# Reading a minibinder interface through its mutants

The starting design is a 93-residue helical minibinder against a plasmid stabilization system protein from Bacteria candidate phyla.

Target sequence: MELRFRESAVVDVRTFVTSYIEGFFELYSDTGIWSEDAILQNVFSNGEKLFRDLYDAIEMQLSGSRVLGRKKLDRGWYECRFRSGTRLIIVYYSEDKKARIRWIESMHIERKPIIF

Starting binder sequence: MDKEFEKKLKKQQREIFRILKSMETKEELKEFKEDLKELLKKAEELLKEVEKSPDSGSPETQRLIRAIRLFIVVLIVIILLIKAFERYFGRNQ

Modelled complex:
Amino acid sequence: MELRFRESAVVDVRTFVTSYIEGFFELYSDTGIWSEDAILQNVFSNGEKLFRDLYDAIEMQLSGSRVLGRKKLDRGWYECRFRSGTRLIIVYYSEDKKARIRWIESMHIERKPIIF
Amino acid sequence: MDKEFEKKLKKQQREIFRILKSMETKEELKEFKEDLKELLKKAEELLKEVEKSPDSGSPETQRLIRAIRLFIVVLIVIILLIKAFERYFGRNQ
């Protein structure tokens, strides 16, 4: 099946990554001790890696013909729960079997404290 | 005076994150990215002007310079994030 993201799911991922990045900038601003290079390496590189890892984890779990441990919901939707590292991810999806498309409709991604 | 400007920069930073989180379409993201590039240019011009100031060596002015530099880094990171979002989601929407 081909995996595709509804705009609502794209917004969910973008909002999560953006909030993660925002949290780092608030922390750096409060400490008052930082370098431009350290921020760029830690904040953007970690944020981009987080985004890439989320995307890859979702594709790994949901792009196959079989989705293990899915829970059937109302109106032809499904719930899939899995972990990427220690982070819980809940994906809500539907299937268009004629088009062979699995639509990711929305998701919830577990927030974790920023650790230094 | 410099502390009020730092507060304005932090407020604008929070507003930029809020706007980014509220965006719904790829076209809105593209327009916002261009707005941020223009703002980045203005922030870089301001930094250059403050660094040329006669009191640029003072503790207050150095703190302002660091605040402007942080704001510039925020803008750069957000612009790069928008480019990454465009790259990864363009095919799969």
């Amino acid at each position: 099946m081909e995996l595709r993201f509804r705009e609502s799911a794209v917004v969910d991922v973008r909002t999560f990554v953006t909030s993660y990045i925002e949290g780092f900038f608030e922390l750096y601003s409060d400490t008052g001790i930082w370098s431009e290079d350290a921020i760029l390496q830690n904040v953007f590189s970690n944020g981009e890696k987080l985004f890439r890892d989320l995307y890859d984890a979702i594709e790994m779990q949901l792009s196959g013909s079989r989705v293990l441990g899915r829970k059937k919901l109302d109106r032809g939707w499904y719930e899939c729960r899995f972990r990427s590292g220690t982070r819980l991810i809940i994906v809500y999806y539907s299937e268009d079997k004629k088009a062979r498309i699995r639509w990711i409709e929305s998701m919830h991604i577990e927030r974790k404290p920023i650790i230094f | 005076m410099d502390k009020e400007f730092e507060k304005k920069l932090k407020k604008q930073q929070r507003e930029i994150f809020r706007i980014l989180k509220s965006m719904e379409t790829k076209e809105e993201l593209k327009e916002f990215k261009e707005d941020l590039k223009e703002l980045l240019k203005k922030a870089e011009e301001l930094l250059k002007e403050v660094e040329k100031s006669p009191d640029s060596g003072s503790p207050e002015t150095q703190r302002l310079i660091r605040a402007i530099r942080l704001f510039i880094v925020v803008l750069i990171v957000i612009i790069l994030l928008i480019k990454a979002f465009e790259r990864y989601f363009g095919r799969n929407q």

The binder's first helix rests Phe17, Leu20 and Lys21 on the target surface around Thr18. Its third helix runs along a largely hydrophobic strip that includes target Phe25, Phe44 and Phe51. Salt bridges join binder Lys10, Lys21 and Arg69 to target Asp30, Glu22 and Glu36, respectively.

All structures here are predictions, and every outcome is calculated from them, not measured. Each mutant changes the binder and is compared with the reference, the best design so far.

## Mutant 1

Q: What happens on changing arginine 69 to asparagine?

A: Predicted affinity falls sharply. Arg69, in the third helix, forms a salt bridge with target Glu36. The shorter, neutral asparagine still touches that glutamate but cannot pair with its charge, which probably contributes to the loss.

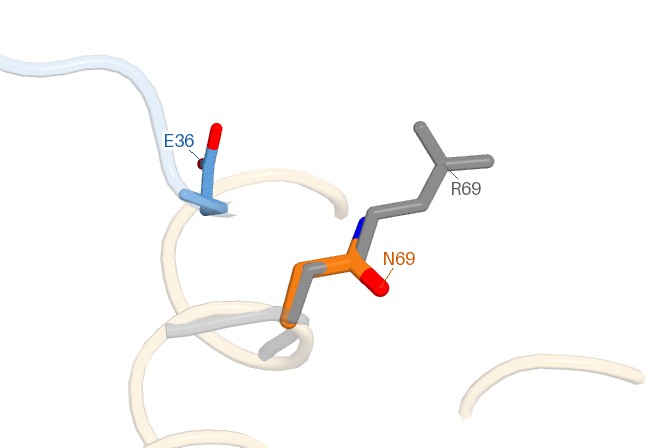
Arginine 69 to asparagine beside target Glu36, with the old side chain gray, the new one orange and target residues blue. These views use one predicted model apiece and draw its polar contacts as dashes; the description keeps to bonds found in a majority of the models.

## Mutant 2

Q: How does leucine 70 to proline fare?

A: The calculation disfavors it. This third-helix leucine lies against target Phe25, Ser29 and Trp34, while proline keeps only Trp34. Proline lacks the backbone hydrogen that a helix needs for bonding, so local distortion may matter more than the missing contacts.

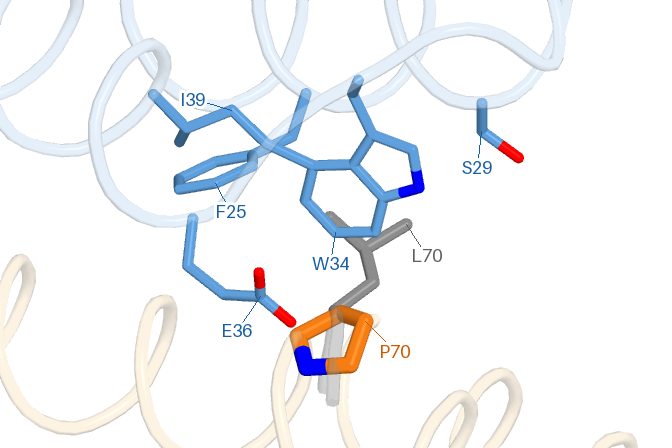
Leucine 70 to proline near target Phe25, Ser29 and Trp34.

## Mutant 3

Q: What comes of valine 77 to tyrosine?

A: Computed binding goes down steeply. Valine sits against target Phe25 and Phe44. Tyrosine keeps Phe44 and reaches Ile21 and Val43 but leaves Phe25, and its third-helix neighbors lose contacts too. The ring seems too large for this space.

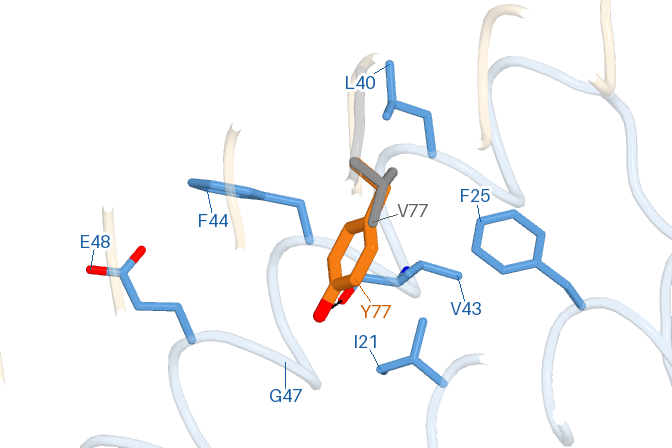
Valine 77 to tyrosine among target Ile21, Phe25, Val43 and Phe44.

## Mutant 4

Q: What about methionine 23 to proline, in the loop after the first helix?

A: Predicted affinity holds about steady. The backbone hydrogen bond from Met23 to target Arg14 disappears, and proline only grazes Arg14 and Val11. The backbones of binder Lys21 and Ser22 now bond to target Thr15 and Arg14, perhaps compensating.

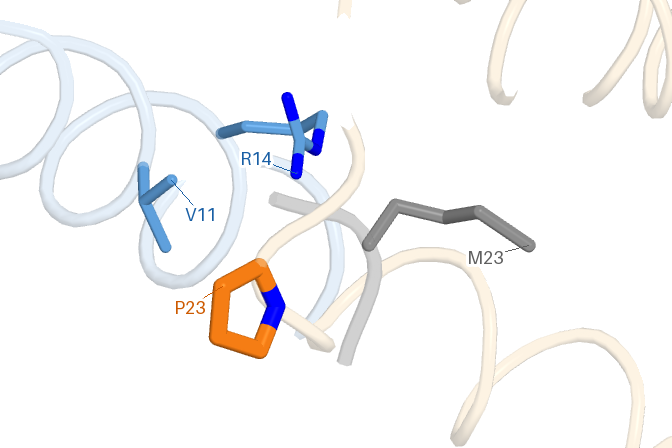
Methionine 23 to proline beside target Val11 and Arg14.

## Mutant 5

Q: What is the effect of tyrosine 88 to leucine?

A: Computed binding goes down. Late in the third helix, tyrosine covers target Phe51 and Arg52, whereas leucine meets only Phe51. A broad aromatic ring probably spans this surface better.

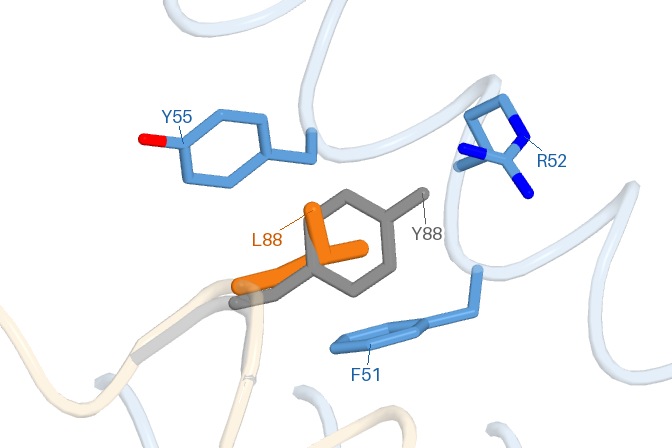
Tyrosine 88 to leucine near target Phe51, Arg52 and Tyr55.

## Mutant 6

Q: How does the calculation treat alanine 84 to leucine?

A: It favors the mutation, and this mutant becomes the reference. Alanine hardly reaches target Phe51 from the third helix, while leucine settles against both Phe51 and Glu48, plausibly filling a gap with nonpolar surface. Binder Arg91 also gains a salt bridge to target Glu59.

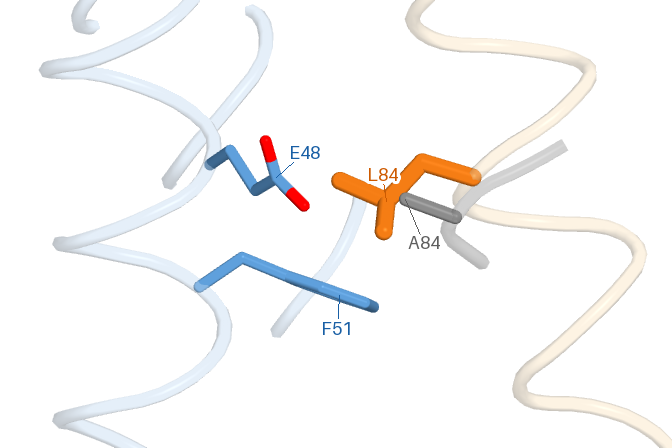
Alanine 84 to leucine beside target Glu48 and Phe51.

## Mutant 7

Q: With Leu84 in place, what does leucine 70 to isoleucine do?

A: Computed binding is essentially unchanged. Leucine's contacts with target Phe25 and Ser29 give way to glancing ones with Ser29 and Ile39. Since looser packing is tolerated here, proline's earlier penalty looks more like a backbone effect.

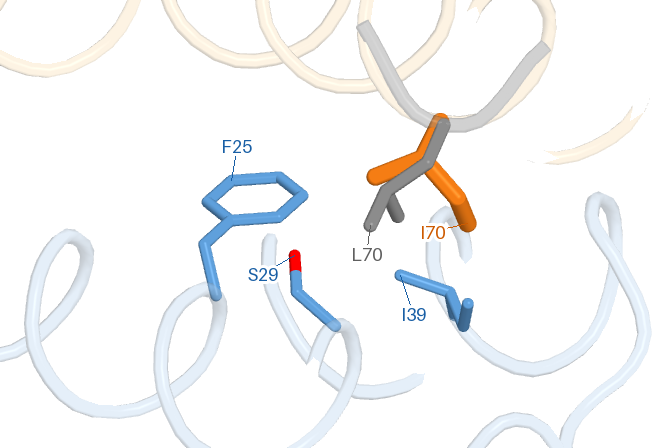
Leucine 70 to isoleucine near target Phe25, Ser29 and Ile39.

## Mutant 8

Q: Where does leucine 20 to glutamine lead?

A: It is strongly disfavored by the calculation, which finds no reliable placement for the binder. Leu20 rests on target Thr18 from the first helix. A polar amide may be costly there, either at the interface or within the binder's own fold.

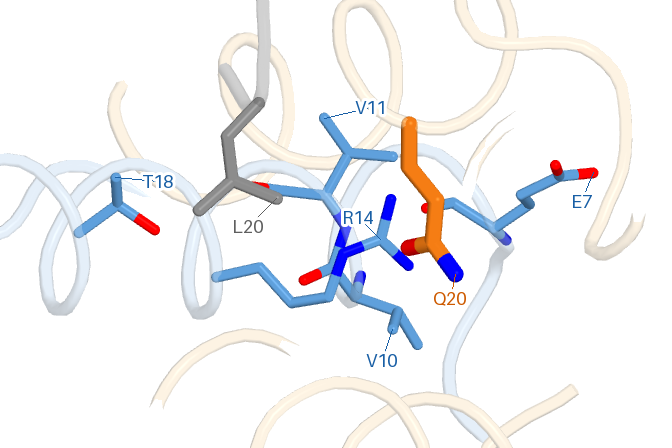
Leucine 20 to glutamine, laid onto the reference pose near target Arg14 and Thr18.

## Mutant 9

Q: What follows from glutamine 13 to tyrosine?

A: Predicted affinity stays much the same. This first-helix glutamine skims target Phe25, and tyrosine brushes Glu26 and Ser29 as well without settling in. Binder Arg14 gains a salt bridge to target Glu26, with no evident net benefit.

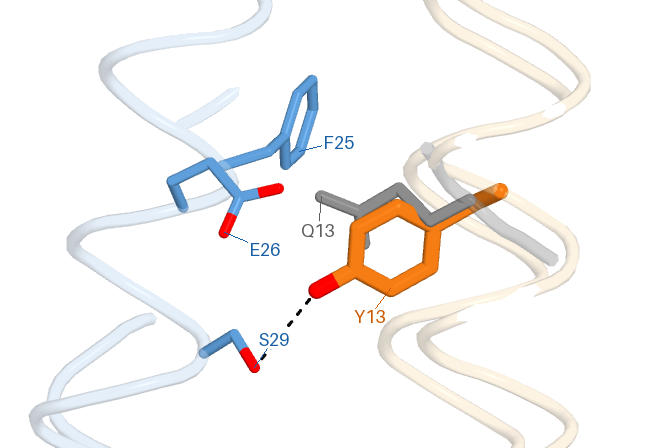
Glutamine 13 to tyrosine near target Phe25, Glu26 and Ser29.

## Mutant 10

Q: And the binder's arginine 14 to asparagine?

A: The calculation is indifferent. In the reference, this arginine only grazes target Glu26, and asparagine makes no lasting contact. The position appears peripheral.

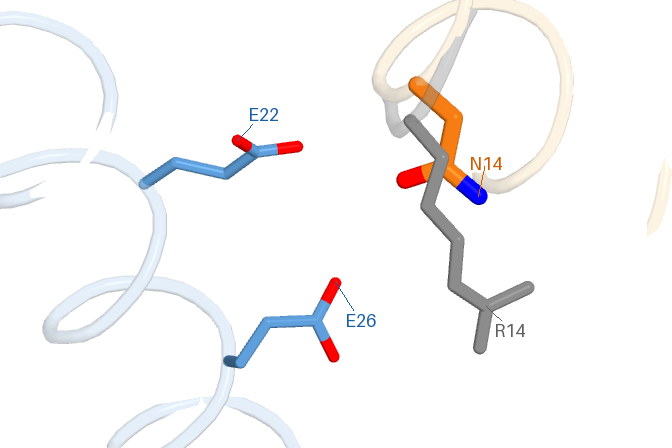
Binder arginine 14 to asparagine near target Glu22 and Glu26.

## Mutant 11

Q: How does phenylalanine 17 to histidine turn out?

A: Predicted affinity falls a long way, and the complex can no longer be modelled with confidence. Phe17 nestles among target Thr18, Ile21, Glu22 and Phe25. Histidine's smaller, polar ring is probably a poor substitute for this hydrophobic anchor of the first helix.

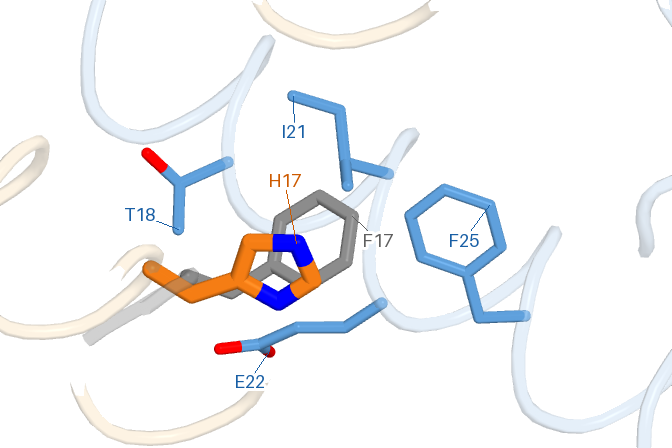
Phenylalanine 17 to histidine among target Thr18, Ile21, Glu22 and Phe25.

## Mutant 12

Q: What results from leucine 84 to tyrosine?

A: Computed binding goes down. Tyrosine retains target Glu48 and Phe51, adds Phe44 and hydrogen-bonds to Glu48. However, binder Leu81 loses target Phe44, and the bridge from binder Arg91 to target Glu59 breaks. The extra bulk may unsettle the surrounding fit.

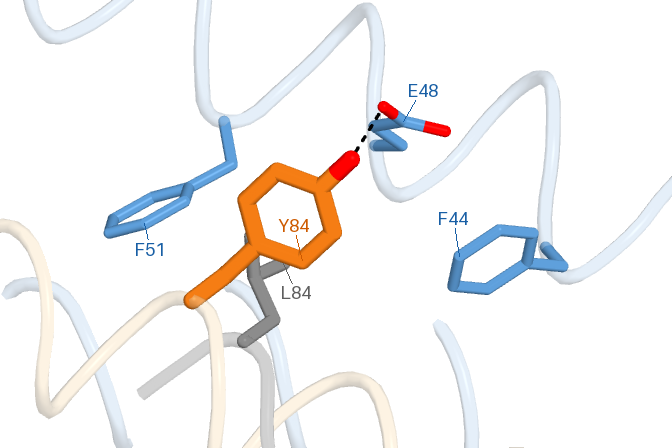
Leucine 84 to tyrosine beside target Phe44, Glu48 and Phe51.

## Mutant 13

Q: What about leucine 84 to arginine?

A: The calculation heavily disfavors it and yields no trustworthy binding arrangement. Although target Glu48 offers an opposite charge, arginine would put a long, charged side chain where leucine meets Phe51, near the positive Arg52. The site seems to prefer a medium-sized nonpolar residue.

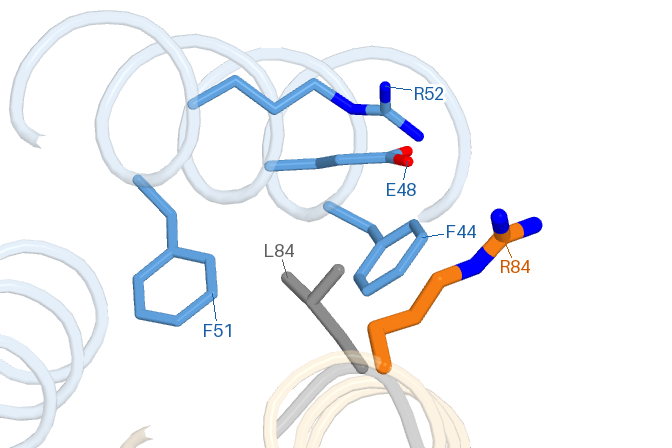
Leucine 84 to arginine, laid onto the reference pose near target Phe44, Glu48, Phe51 and Arg52.

## Mutant 14

Q: What does arginine 69 to lysine do?

A: Predicted affinity hardly moves. In the current reference, arginine touches target Glu36 without a salt bridge, and lysine does likewise. Given the asparagine result, length or positive charge may count for more than a particular bridge.

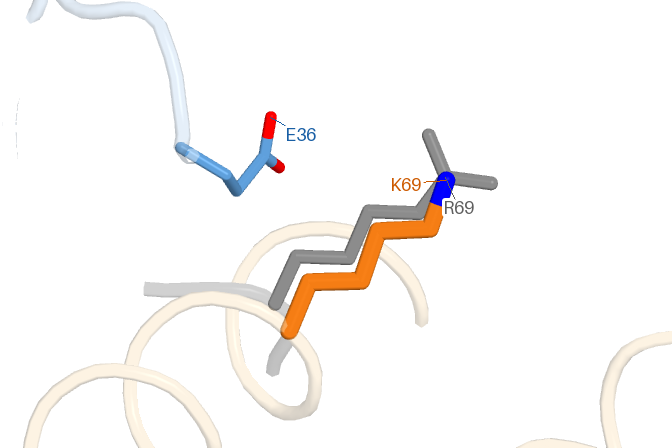
Arginine 69 to lysine beside target Glu36.

## Mutant 15

Q: How does leucine 80 to histidine compare?

A: Computed binding is about level. Histidine preserves leucine's contact with target Phe44 and adds a hydrogen bond to Glu48. Earlier in the third helix, Arg66 gains polar contacts while Leu70 and Val73 lose packing, so the changes may cancel.

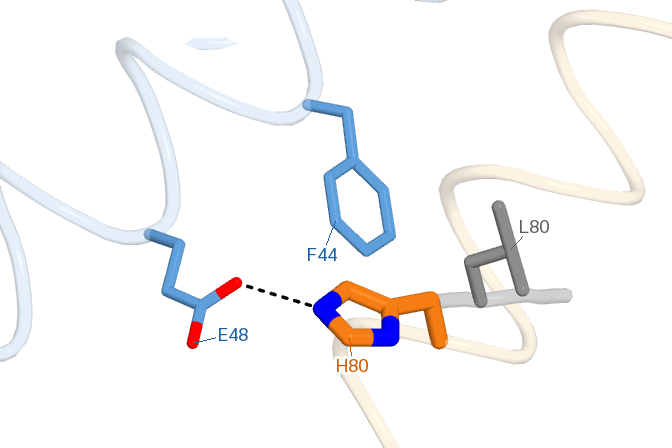
Leucine 80 to histidine beside target Phe44 and Glu48.

## Mutant 16

Q: What is the outcome of lysine 21 to arginine?

A: The calculation has no real preference. Both side chains lie across target Thr15 and Thr18 and form a salt bridge with Glu22, so either long, positive residue appears to serve.

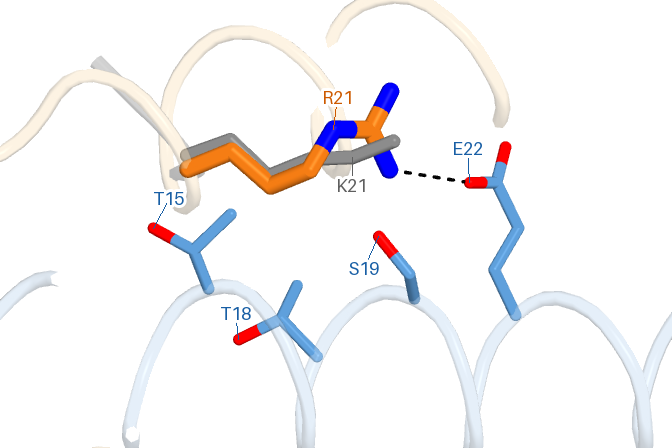
Lysine 21 to arginine near target Thr15, Thr18 and Glu22.

## Mutant 17

Q: What happens with valine 73 to alanine?

A: Predicted affinity rises, making this the new reference. Valine presses on target Phe25, Glu36, Ile39 and Leu40, while alanine only skims Phe25 and Ile39. Binder Arg66 gains contact with target Trp34. The contacts alone do not explain the improvement, though alanine may ease crowding and is better suited to a helix.

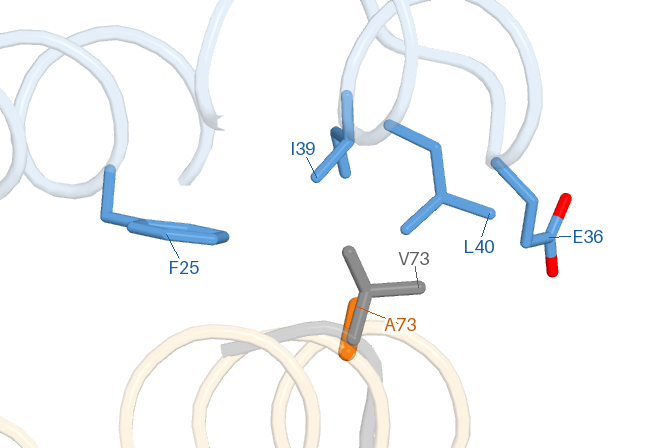
Valine 73 to alanine among target Phe25, Glu36, Ile39 and Leu40.

## Mutant 18

Q: With Leu84 and Ala73 in place, how does glutamate 24 to glutamine fare?

A: Computed binding shows little change. Both versions of this loop residue lightly brush target Val11 and Arg14, and glutamine also grazes Glu7. The negative charge seems dispensable.

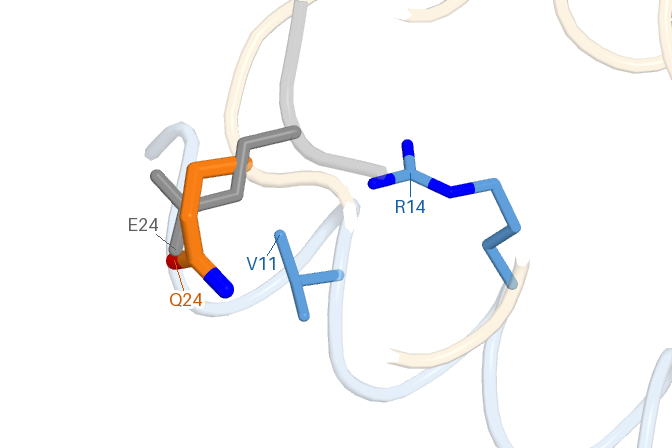
Glutamate 24 to glutamine near target Val11 and Arg14.

## The final design

The best design is mutant 17, which carries alanine 84 to leucine and valine 73 to alanine. Its predicted affinity is far above that of the start, and its interface is modelled with confidence.

Final binder sequence: MDKEFEKKLKKQQREIFRILKSMETKEELKEFKEDLKELLKKAEELLKEVEKSPDSGSPETQRLIRAIRLFIAVLIVIILLIKLFERYFGRNQ

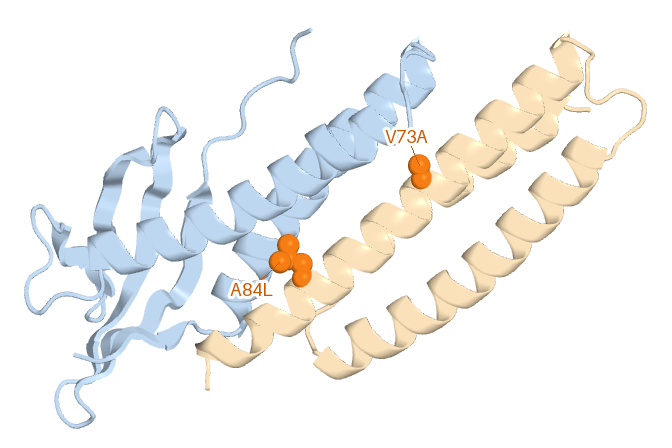
The final complex, with the target pale blue, the binder pale orange and side chains that differ from the start as orange spheres.

## What this target wants

The predictions favor a hydrophobic interface with carefully sized side chains. On the binder's first helix, that means Phe17 against target Ile21 and Phe25, and Leu20 against target Thr18. On the third, they favor small Ala73, compact Val77 between target Phe25 and Phe44, and Leu84 and aromatic Tyr88 over target Phe51.

Lysine and arginine do equally well at binder positions 21 and 69, near target Glu22 and Glu36, although Arg69 makes no steady contact in the final model. Binder positions 13, 14, 23, 24 and 80 tolerate the mutations tried, and position 70 accepts leucine or isoleucine.

The calculations argue against polar replacements at binder positions 17 and 20, asparagine at 69, proline at 70, tyrosine at 77, tyrosine or arginine at 84, and leucine at 88. Extra contacts or hydrogen bonds do not by themselves raise predicted affinity, and how well a side chain fits its space appears to matter more.